A binder for this site on a bacterial anti-sigma factor antagonist had to cover a largely helical surface of mixed chemistry. Leucine, valine and alanine side chains lay among serines, tyrosines and lysines, so shielding the nonpolar groups from water risked burying polar ones without a partner.

Target sequence: MFDSKVGEDGTIFVSGRLDASQVDKADEALANITGPTVLDLSGLEYISSAGISVILKLYKRLSDSGDTLTLTNLSSRVQTVFKYAGLDQVFHIT

Starting minibinder, 65 residues: QKARVGGFFSEWTKNFIAAYDYGFLVVLARKGASEKEIRKFVEKVKKEVPNVKKLFIFKVPAKNQ

This is the structural model for those sequences.
């Protein structure tokens, strides 16, 4: 299951599994985010290509308004998926 | 460049990135790519993966610093 919450500093924390079954829920959860955004992935256990589409939609929407997206605290498993897909060249990851 | 890990497939060229698993194909194209170039790359990747249920196409800046 996928979940998200807003931290005290505005950082968006996501958790669980972001797969095809969760895309609509995740898109809705992130739909109202505006401005420069930090997405903390420390609770994200799994991401599929469908899950990548969710993050890319957010990235594109923020970029269209001139705002940055930063991804942080990726697990080794999620990092490996991003590296295999070349997404470490697309996203700002700290 | 190509990678297959379990059901996950990726292909990475100078102008395109593709990532696929479980019927979902995501394609990233560099900002200058034409619609024809994008379509051609998508069709190439479709031959490398099973049934594509959903396709997402995004145009992004290339990292070439």
């Amino acid at each position: 299951m996928f979940d998200s919450k807003v931290g005290e500093d505005g950082t968006i924390f996501v958790s669980g599994r972001l797969d095809a079954s969760q895309v609509d829920k995740a898109d809705e959860a992130l739909a109202n985010i505006t401005g420069p955004t930090v997405l903390d992935l420390s609770g994200l256990e799994y991401i599929s290509s469908a899950g990548i589409s969710v993050i890319l939609k957010l990235y594109k929407r923020l970029s269209d308004s001139g705002d940055t997206l930063t991804l942080t605290n990726l697990s080794s498993r999620v990092q490996t998926v991003f590296k295999y897909a070349g997404l470490d060249q697309v996203f700002h990851i700290t | 460049q190509k990678a297959r890990v379990g059901g996950f497939f990726s292909e990475w060229t100078k102008n395109f990135i593709a990532a696929y698993d479980y019927g979902f194909l995501v394609v990233l194209a560099r900002k200058g790519a034409s619609e024809k170039e994008i379509r051609k790359f998508v069709e190439k990747v479709k031959k490398e993966v099973p049934n594509v249920k959903k396709l997402f196409i995004f145009k992004v800046p290339a990292k070439n610093q």

All structures and binding outcomes described here were computed, not measured. Each mutant was made by swapping binder residues in the running best, initially the starting design, and was compared with it.

Mutant 1 combined Val5→Ala in the binder's first strand with Tyr20→Asp in the third. Val5 had rested against target Tyr84, while Tyr20 had only grazed target Ser49. The pair underperformed the starting design in silico. No reliable binding mode emerged, so neither new residue could be assigned contacts. Lost nonpolar surface or the added charge might have been responsible.

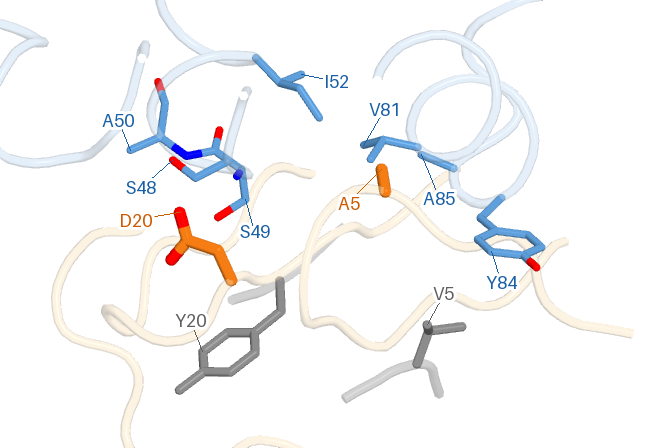
Tyr20→Asp and Val5→Ala are overlaid on the earlier design's pose near target Ser49, Val81 and Tyr84, with old side chains gray, new ones orange and target residues blue. Each close-up shows one of several predicted models, with close polar atoms joined by dashes; the text goes by what most predictions agree on, which may be fewer bonds.

Mutant 2 carried Tyr22→Glu in a loop, where the tyrosine had brushed target Tyr46. It outperformed the starting design in silico and became the running best. Glu22 held no persistent contact with the target, so contacts did not explain the gain. A well-hydrated side chain may simply have suited this peripheral position better than a ring.

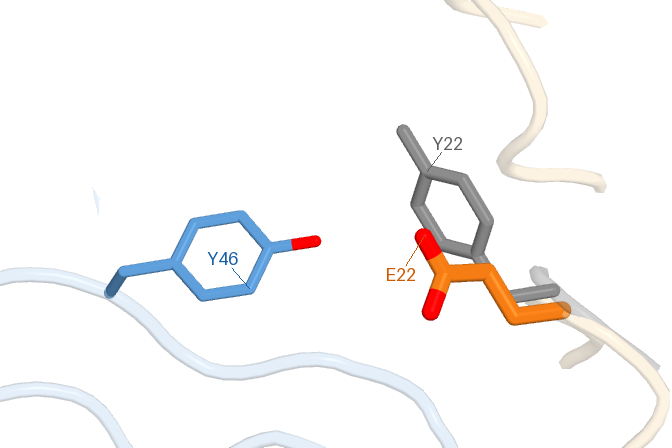
Tyr22→Glu is shown beside target Tyr46.

Mutant 3 paired Trp12→Val in the second strand with Phe24→Val in the fourth. Trp12 had covered target Ala85 and Gly86, and Phe24 had lain against target Ala20 and Ala50 while its backbone hydrogen-bonded to target Ser49. In silico, the mutant outperformed the running best, and both swaps were carried forward. Val12 only skimmed target Tyr84, Ala85 and Gly86, whereas Val24 kept the Ser49 bond and the Ala50 contact. Binder Phe58 also gained contact with target Ser53. Valine favors strands, and the smaller side chains may have let the sheet seat more easily, though neither swap was tested alone.

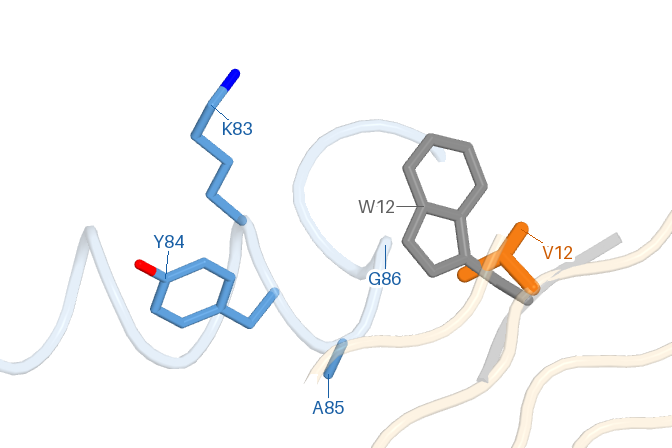
Trp12→Val is shown with target Tyr84, Ala85 and Gly86.

In mutant 4, Glu22→Asp shortened a loop residue that now lay just within reach of target Asp19, Ala20, Tyr46 and Ser48. The result was about level with the running best in silico, and Glu22 stayed. Asp22 had no lasting target partner, suggesting that the length of an acidic side chain mattered little here.

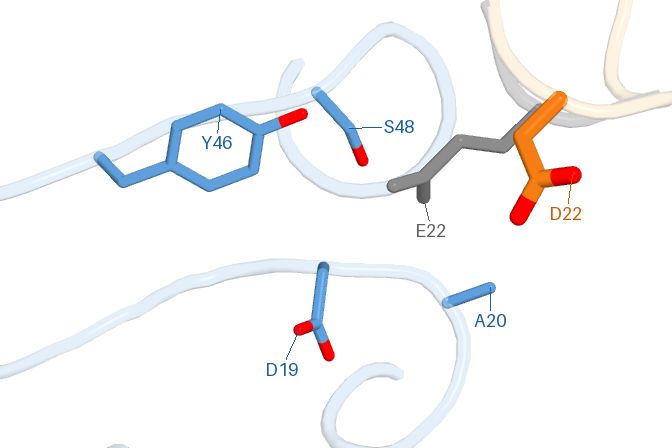
Glu22→Asp appears with target Asp19, Ala20, Tyr46 and Ser48.

Mutant 5 introduced Phe8→Trp in the second strand and Tyr20→Phe in the third. Phe8 had sat against target Val81, and Tyr20 at the fringe of target Ser49. This combination underperformed in silico. Trp8 spread over target Ser48, Ser49, Ile52 and Val81, while Phe20 remained marginal. Binder Pro61 reached target Tyr59, but binder Asp21 lost its packing against target Ser48 and Ser49, and binder Val26 parted from target Ser53. The larger indole may have crowded its neighbors, although the missing hydroxyl at position 20 could also have contributed.

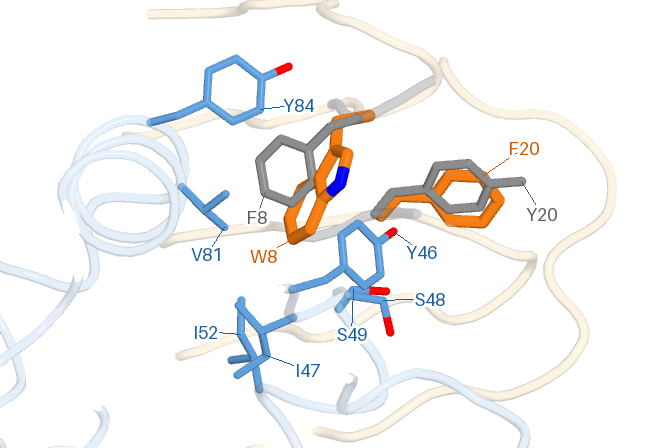
Phe8→Trp and Tyr20→Phe are drawn with target Ser48, Ser49, Ile52 and Val81.

Mutant 6 altered the fourth strand with Val24→Phe and Val26→Arg. Val24 had touched target Ala50 and bonded through its backbone to target Ser49, and Val26 had fitted against target Ser49 and Ser53. The mutant underperformed by a wide margin in silico and could not be placed on the target with confidence. Because earlier designs had accommodated Phe24, suspicion fell more on arginine, a long, charged residue at a close-fitting position, but its effect was not isolated.

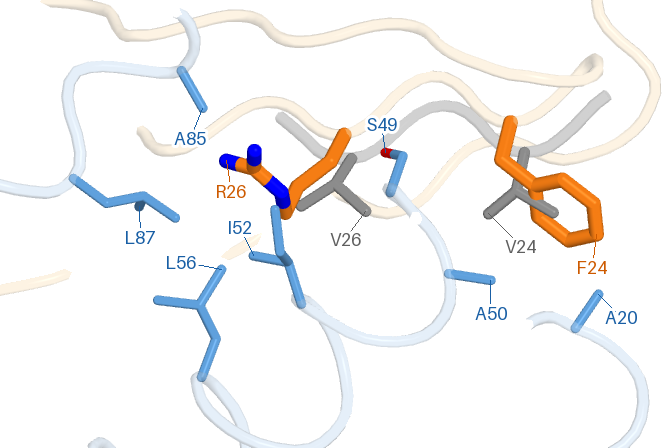
Val26→Arg and Val24→Phe are shown near target Ala20, Ser49, Ala50 and Leu56.

Mutant 7 placed Arg4→Tyr and Val5→Glu in the first strand. Arg4 had lacked a regular target partner, and Val5 had leaned on target Tyr84. Together the swaps underperformed the running best in silico. Tyr4 likewise found no partner, while Glu5 kept the Tyr84 contact and added a hydrogen bond to it. That bond may not have repaid the cost of partly dehydrating a carboxylate, or replacing Arg4 may have affected the binder itself.

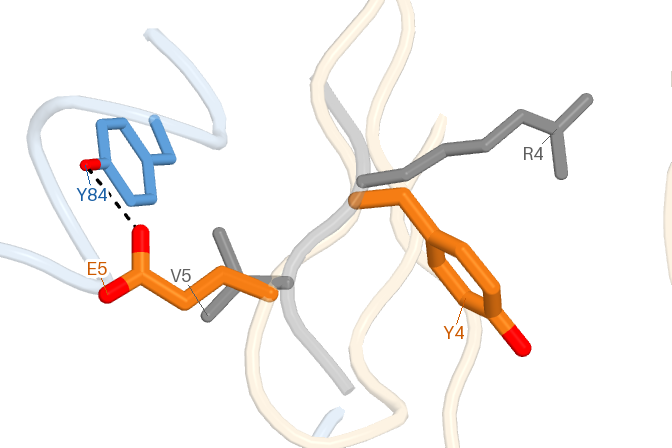
Val5→Glu and Arg4→Tyr appear with target Tyr84.

Mutant 8 joined Leu28→His in the fourth strand to Phe56→Tyr in the fifth. Leu28 had bridged target Leu56 and Val90, and binder Phe56 had lain along target Ser53 and Lys57. In silico, it underperformed severely. His28 retained Val90 but lost target Leu56, whereas binder Tyr56 kept both of the phenylalanine's partners. A polar imidazole between two aliphatic side chains was the likelier cause, although the tyrosine could not be excluded.

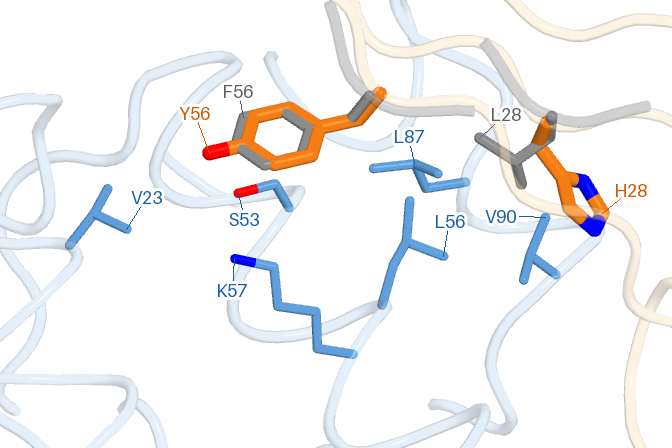
Leu28→His and Phe56→Tyr are shown with target Ser53, Leu56, Lys57 and Val90.

Mutant 9 carried Ala3→Leu in the first strand and Phe58→Glu in the fifth. Ala3 had touched target Tyr84, and Phe58 had spanned target Ser53, Leu56 and Lys57. The pair greatly underperformed in silico. Leu3 still met Tyr84, but Glu58 made only glancing contact with target Lys60. Binder Ser10, Val26 and Leu28 lost their packing against target Ala85, Ser53 and Val90, respectively, although binder Lys63 gained bonds to the backbone of target Asp88 and Phe91. Replacing a ring with a carboxylate probably uncovered nonpolar surface, a loss the nearby lysines did not appear to offset.

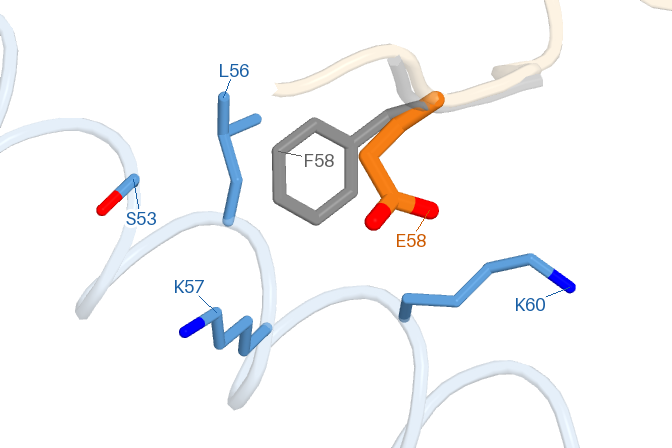
Phe58→Glu is drawn among target Ser53, Leu56, Lys57 and Lys60.

Mutant 10 made the single swap Phe58→Leu, again replacing the ring over target Ser53, Leu56 and Lys57. It underperformed the running best in silico. Leu58 held Leu56 and Lys57 but no longer reached Ser53. Hydrophobicity alone thus seemed insufficient, and the breadth of the flat ring probably mattered.

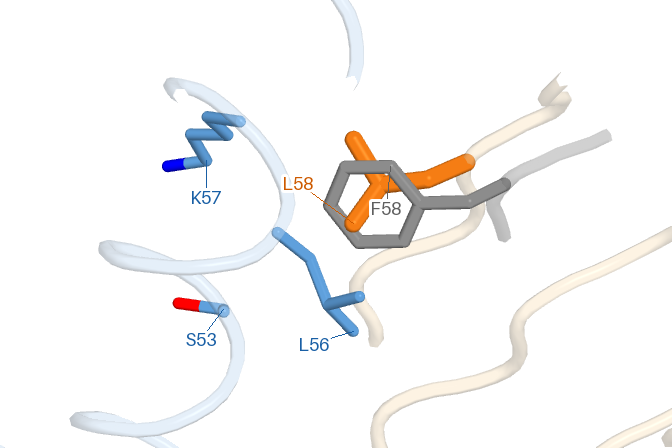
Phe58→Leu is shown against target Ser53, Leu56 and Lys57.

Mutant 11 introduced Ser10→Asn in the second strand, where the serine had hydrogen-bonded to the backbone of target Tyr84 and nestled against target Ala85. Asparagine underperformed serine in silico. Asn10 rested on Tyr84 but made neither original interaction. Its longer amide probably could not reproduce the geometry of a short hydroxyl close to the target's main chain.

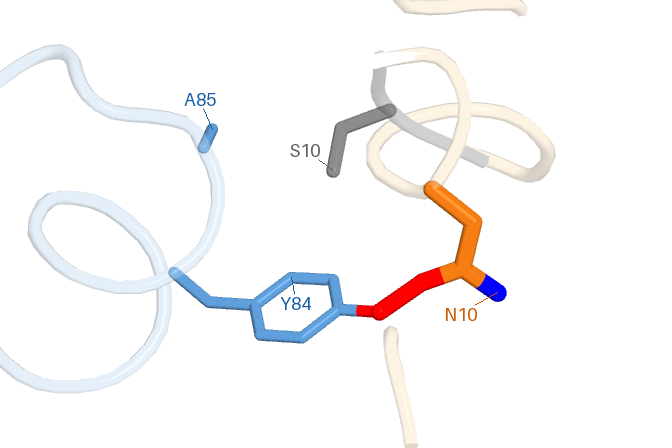
Ser10→Asn appears beside target Tyr84 and Ala85.

Mutant 12 combined Val5→Ala with Asp21→Ser in the third strand. Val5 had contacted target Tyr84. Asp21 had adjoined target Ser48 and Ser49, bonding to target Tyr46 and, through its backbone, to Ser49. The mutant roughly matched the running best in silico and was not retained. Ala5 lost Tyr84, while Ser21 gave up Tyr46 but hydrogen-bonded to both the backbone and side chain of Ser49. Either both swaps were tolerated or they offset each other. If the former, Tyr20→Asp was the more probable liability in mutant 1.

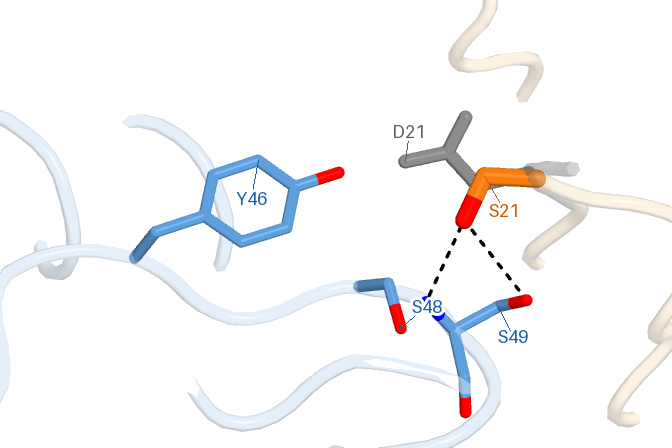
Asp21→Ser is shown with target Tyr46, Ser48 and Ser49.

Mutant 13 paired Val12→Trp in the second strand with Phe56→Met in the fifth. Val12 had lightly touched target Tyr84, Ala85 and Gly86, and binder Phe56 had covered target Ser53 and Lys57. Performance in silico was essentially unchanged, and the running best stood. Trp12 bonded to the Tyr84 backbone and lay across target Ala85, Gly86 and Gln89, while Met56 kept only Ser53. Binder Glu22 bonded to the backbone of target Ala20 but approached the like charge of target Asp19, and binder Val26 lost Ser53. These gains and losses may have cancelled.

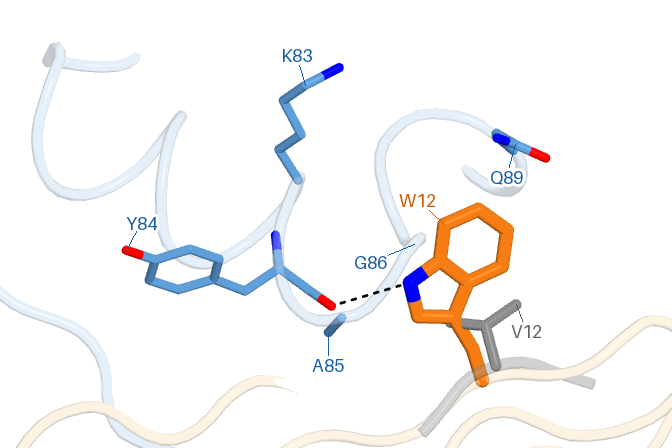
Val12→Trp is drawn with target Tyr84, Ala85, Gly86 and Gln89.

Mutant 14 carried Ile17→Val in the third strand and Gln65→Asn at the C terminus. Ile17 had made faint contact with target Ala85, Gly86 and Val90, as had Gln65 with target Gln89. The two swaps underperformed in silico. Val17 settled against Ala85 alone, and Asn65 had no consistent partner. Shorter reach was a possible cause, but such small contact changes gave no clear explanation.

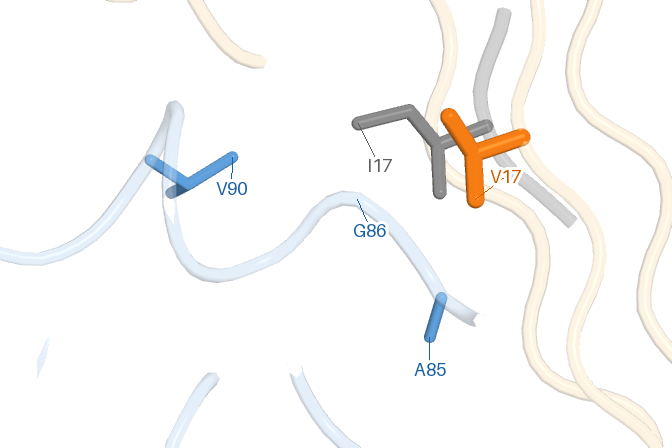
Ile17→Val appears near target Ala85, Gly86 and Val90.

Mutant 15 combined Ala3→Tyr in the first strand with Ala62→Phe in the loop after the fifth. Ala3 had touched target Tyr84, and Ala62 had made no sustained contact. In silico, the mutant outperformed the running best by a wide margin and replaced it. Tyr3 lay against Tyr84, and Phe62 reached target Val90. Binder Val60 also met Val90 and binder Lys63 bonded to the backbone of target Phe91, while binder Val5 and Val26 lost target Tyr84 and Ser53, respectively. The rings probably buried surface that alanine had left exposed, though their contributions were not separated.

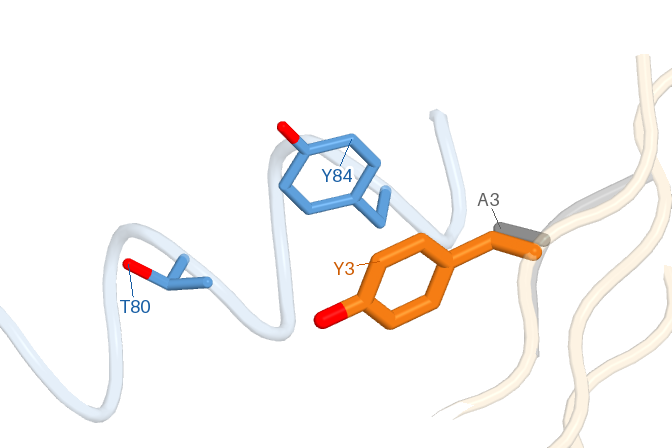
Ala3→Tyr is shown with target Thr80 and Tyr84.

Mutant 16 introduced Phe58→Tyr in the fifth strand and Lys63→Gly in the following loop. Phe58 had covered target Ser53, Leu56 and Lys57. Lys63 had lain against target Gln89, sharing a main-chain hydrogen bond with it, and had also bonded to the backbone of target Phe91. The mutant underperformed heavily in silico. Tyr58 bonded to the Ser53 backbone but packed only against target Leu56, and Gly63 scarcely reached Gln89. Binder Leu28 and Phe56 lost target Val90 and Lys57, respectively. The hydroxyl may have shifted the ring, the glycine may have loosened the loop, or both.

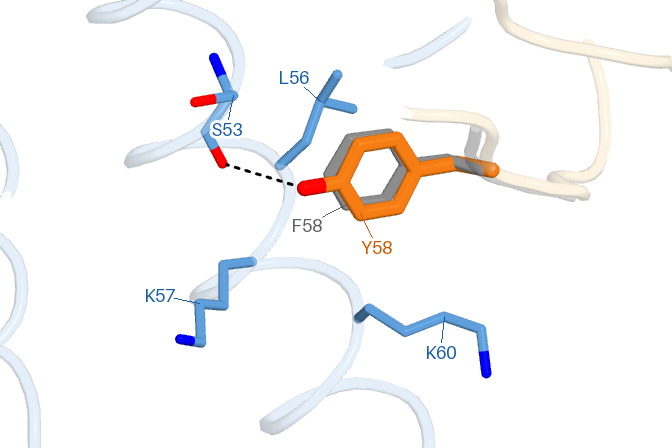
Phe58→Tyr is drawn with target Ser53, Leu56, Lys57 and Lys60.

The best design overall was mutant 15, which carried Ala3→Tyr, Trp12→Val, Tyr22→Glu, Phe24→Val and Ala62→Phe. It far outperformed the starting design in silico, and its interface was predicted with confidence.

Final sequence: QKYRVGGFFSEVTKNFIAAYDEGVLVVLARKGASEKEIRKFVEKVKKEVPNVKKLFIFKVPFKNQ

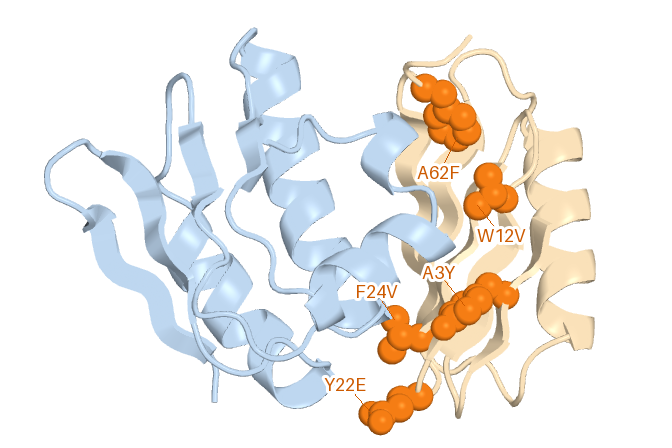
The whole final complex is shown with the target pale blue, the binder pale orange and the side chains that differ from the start as orange spheres.

Against this target, the predictions favored a nonpolar binder face, with Phe58 over target Ser53, Leu56 and Lys57, Phe56 beside it, and Leu28 between target Leu56 and Val90. They also favored aromatic rings at binder positions 3 and 62, tested together, against target Tyr84 and Val90. Compact valines were favored as a pair at binder positions 12 and 24, and an acidic residue over tyrosine at position 22. The modelled polar anchors were binder Ser10 on the backbone of target Tyr84, a short polar residue at position 21 and the Val24 backbone at target Ser49, and binder Lys63 at target Gln89 and Phe91.

Single swaps argued most directly against leucine at binder position 58 and asparagine at 10. With less certainty, because the swaps came in pairs, the predictions disfavored charge at binder positions 5, 20, 26 and 58, histidine at 28, tyrosine at 58, tryptophan at 8, a shorter side chain at 17 and glycine at 63. Overall, they favored wider nonpolar coverage that left the short-range hydrogen bonds intact.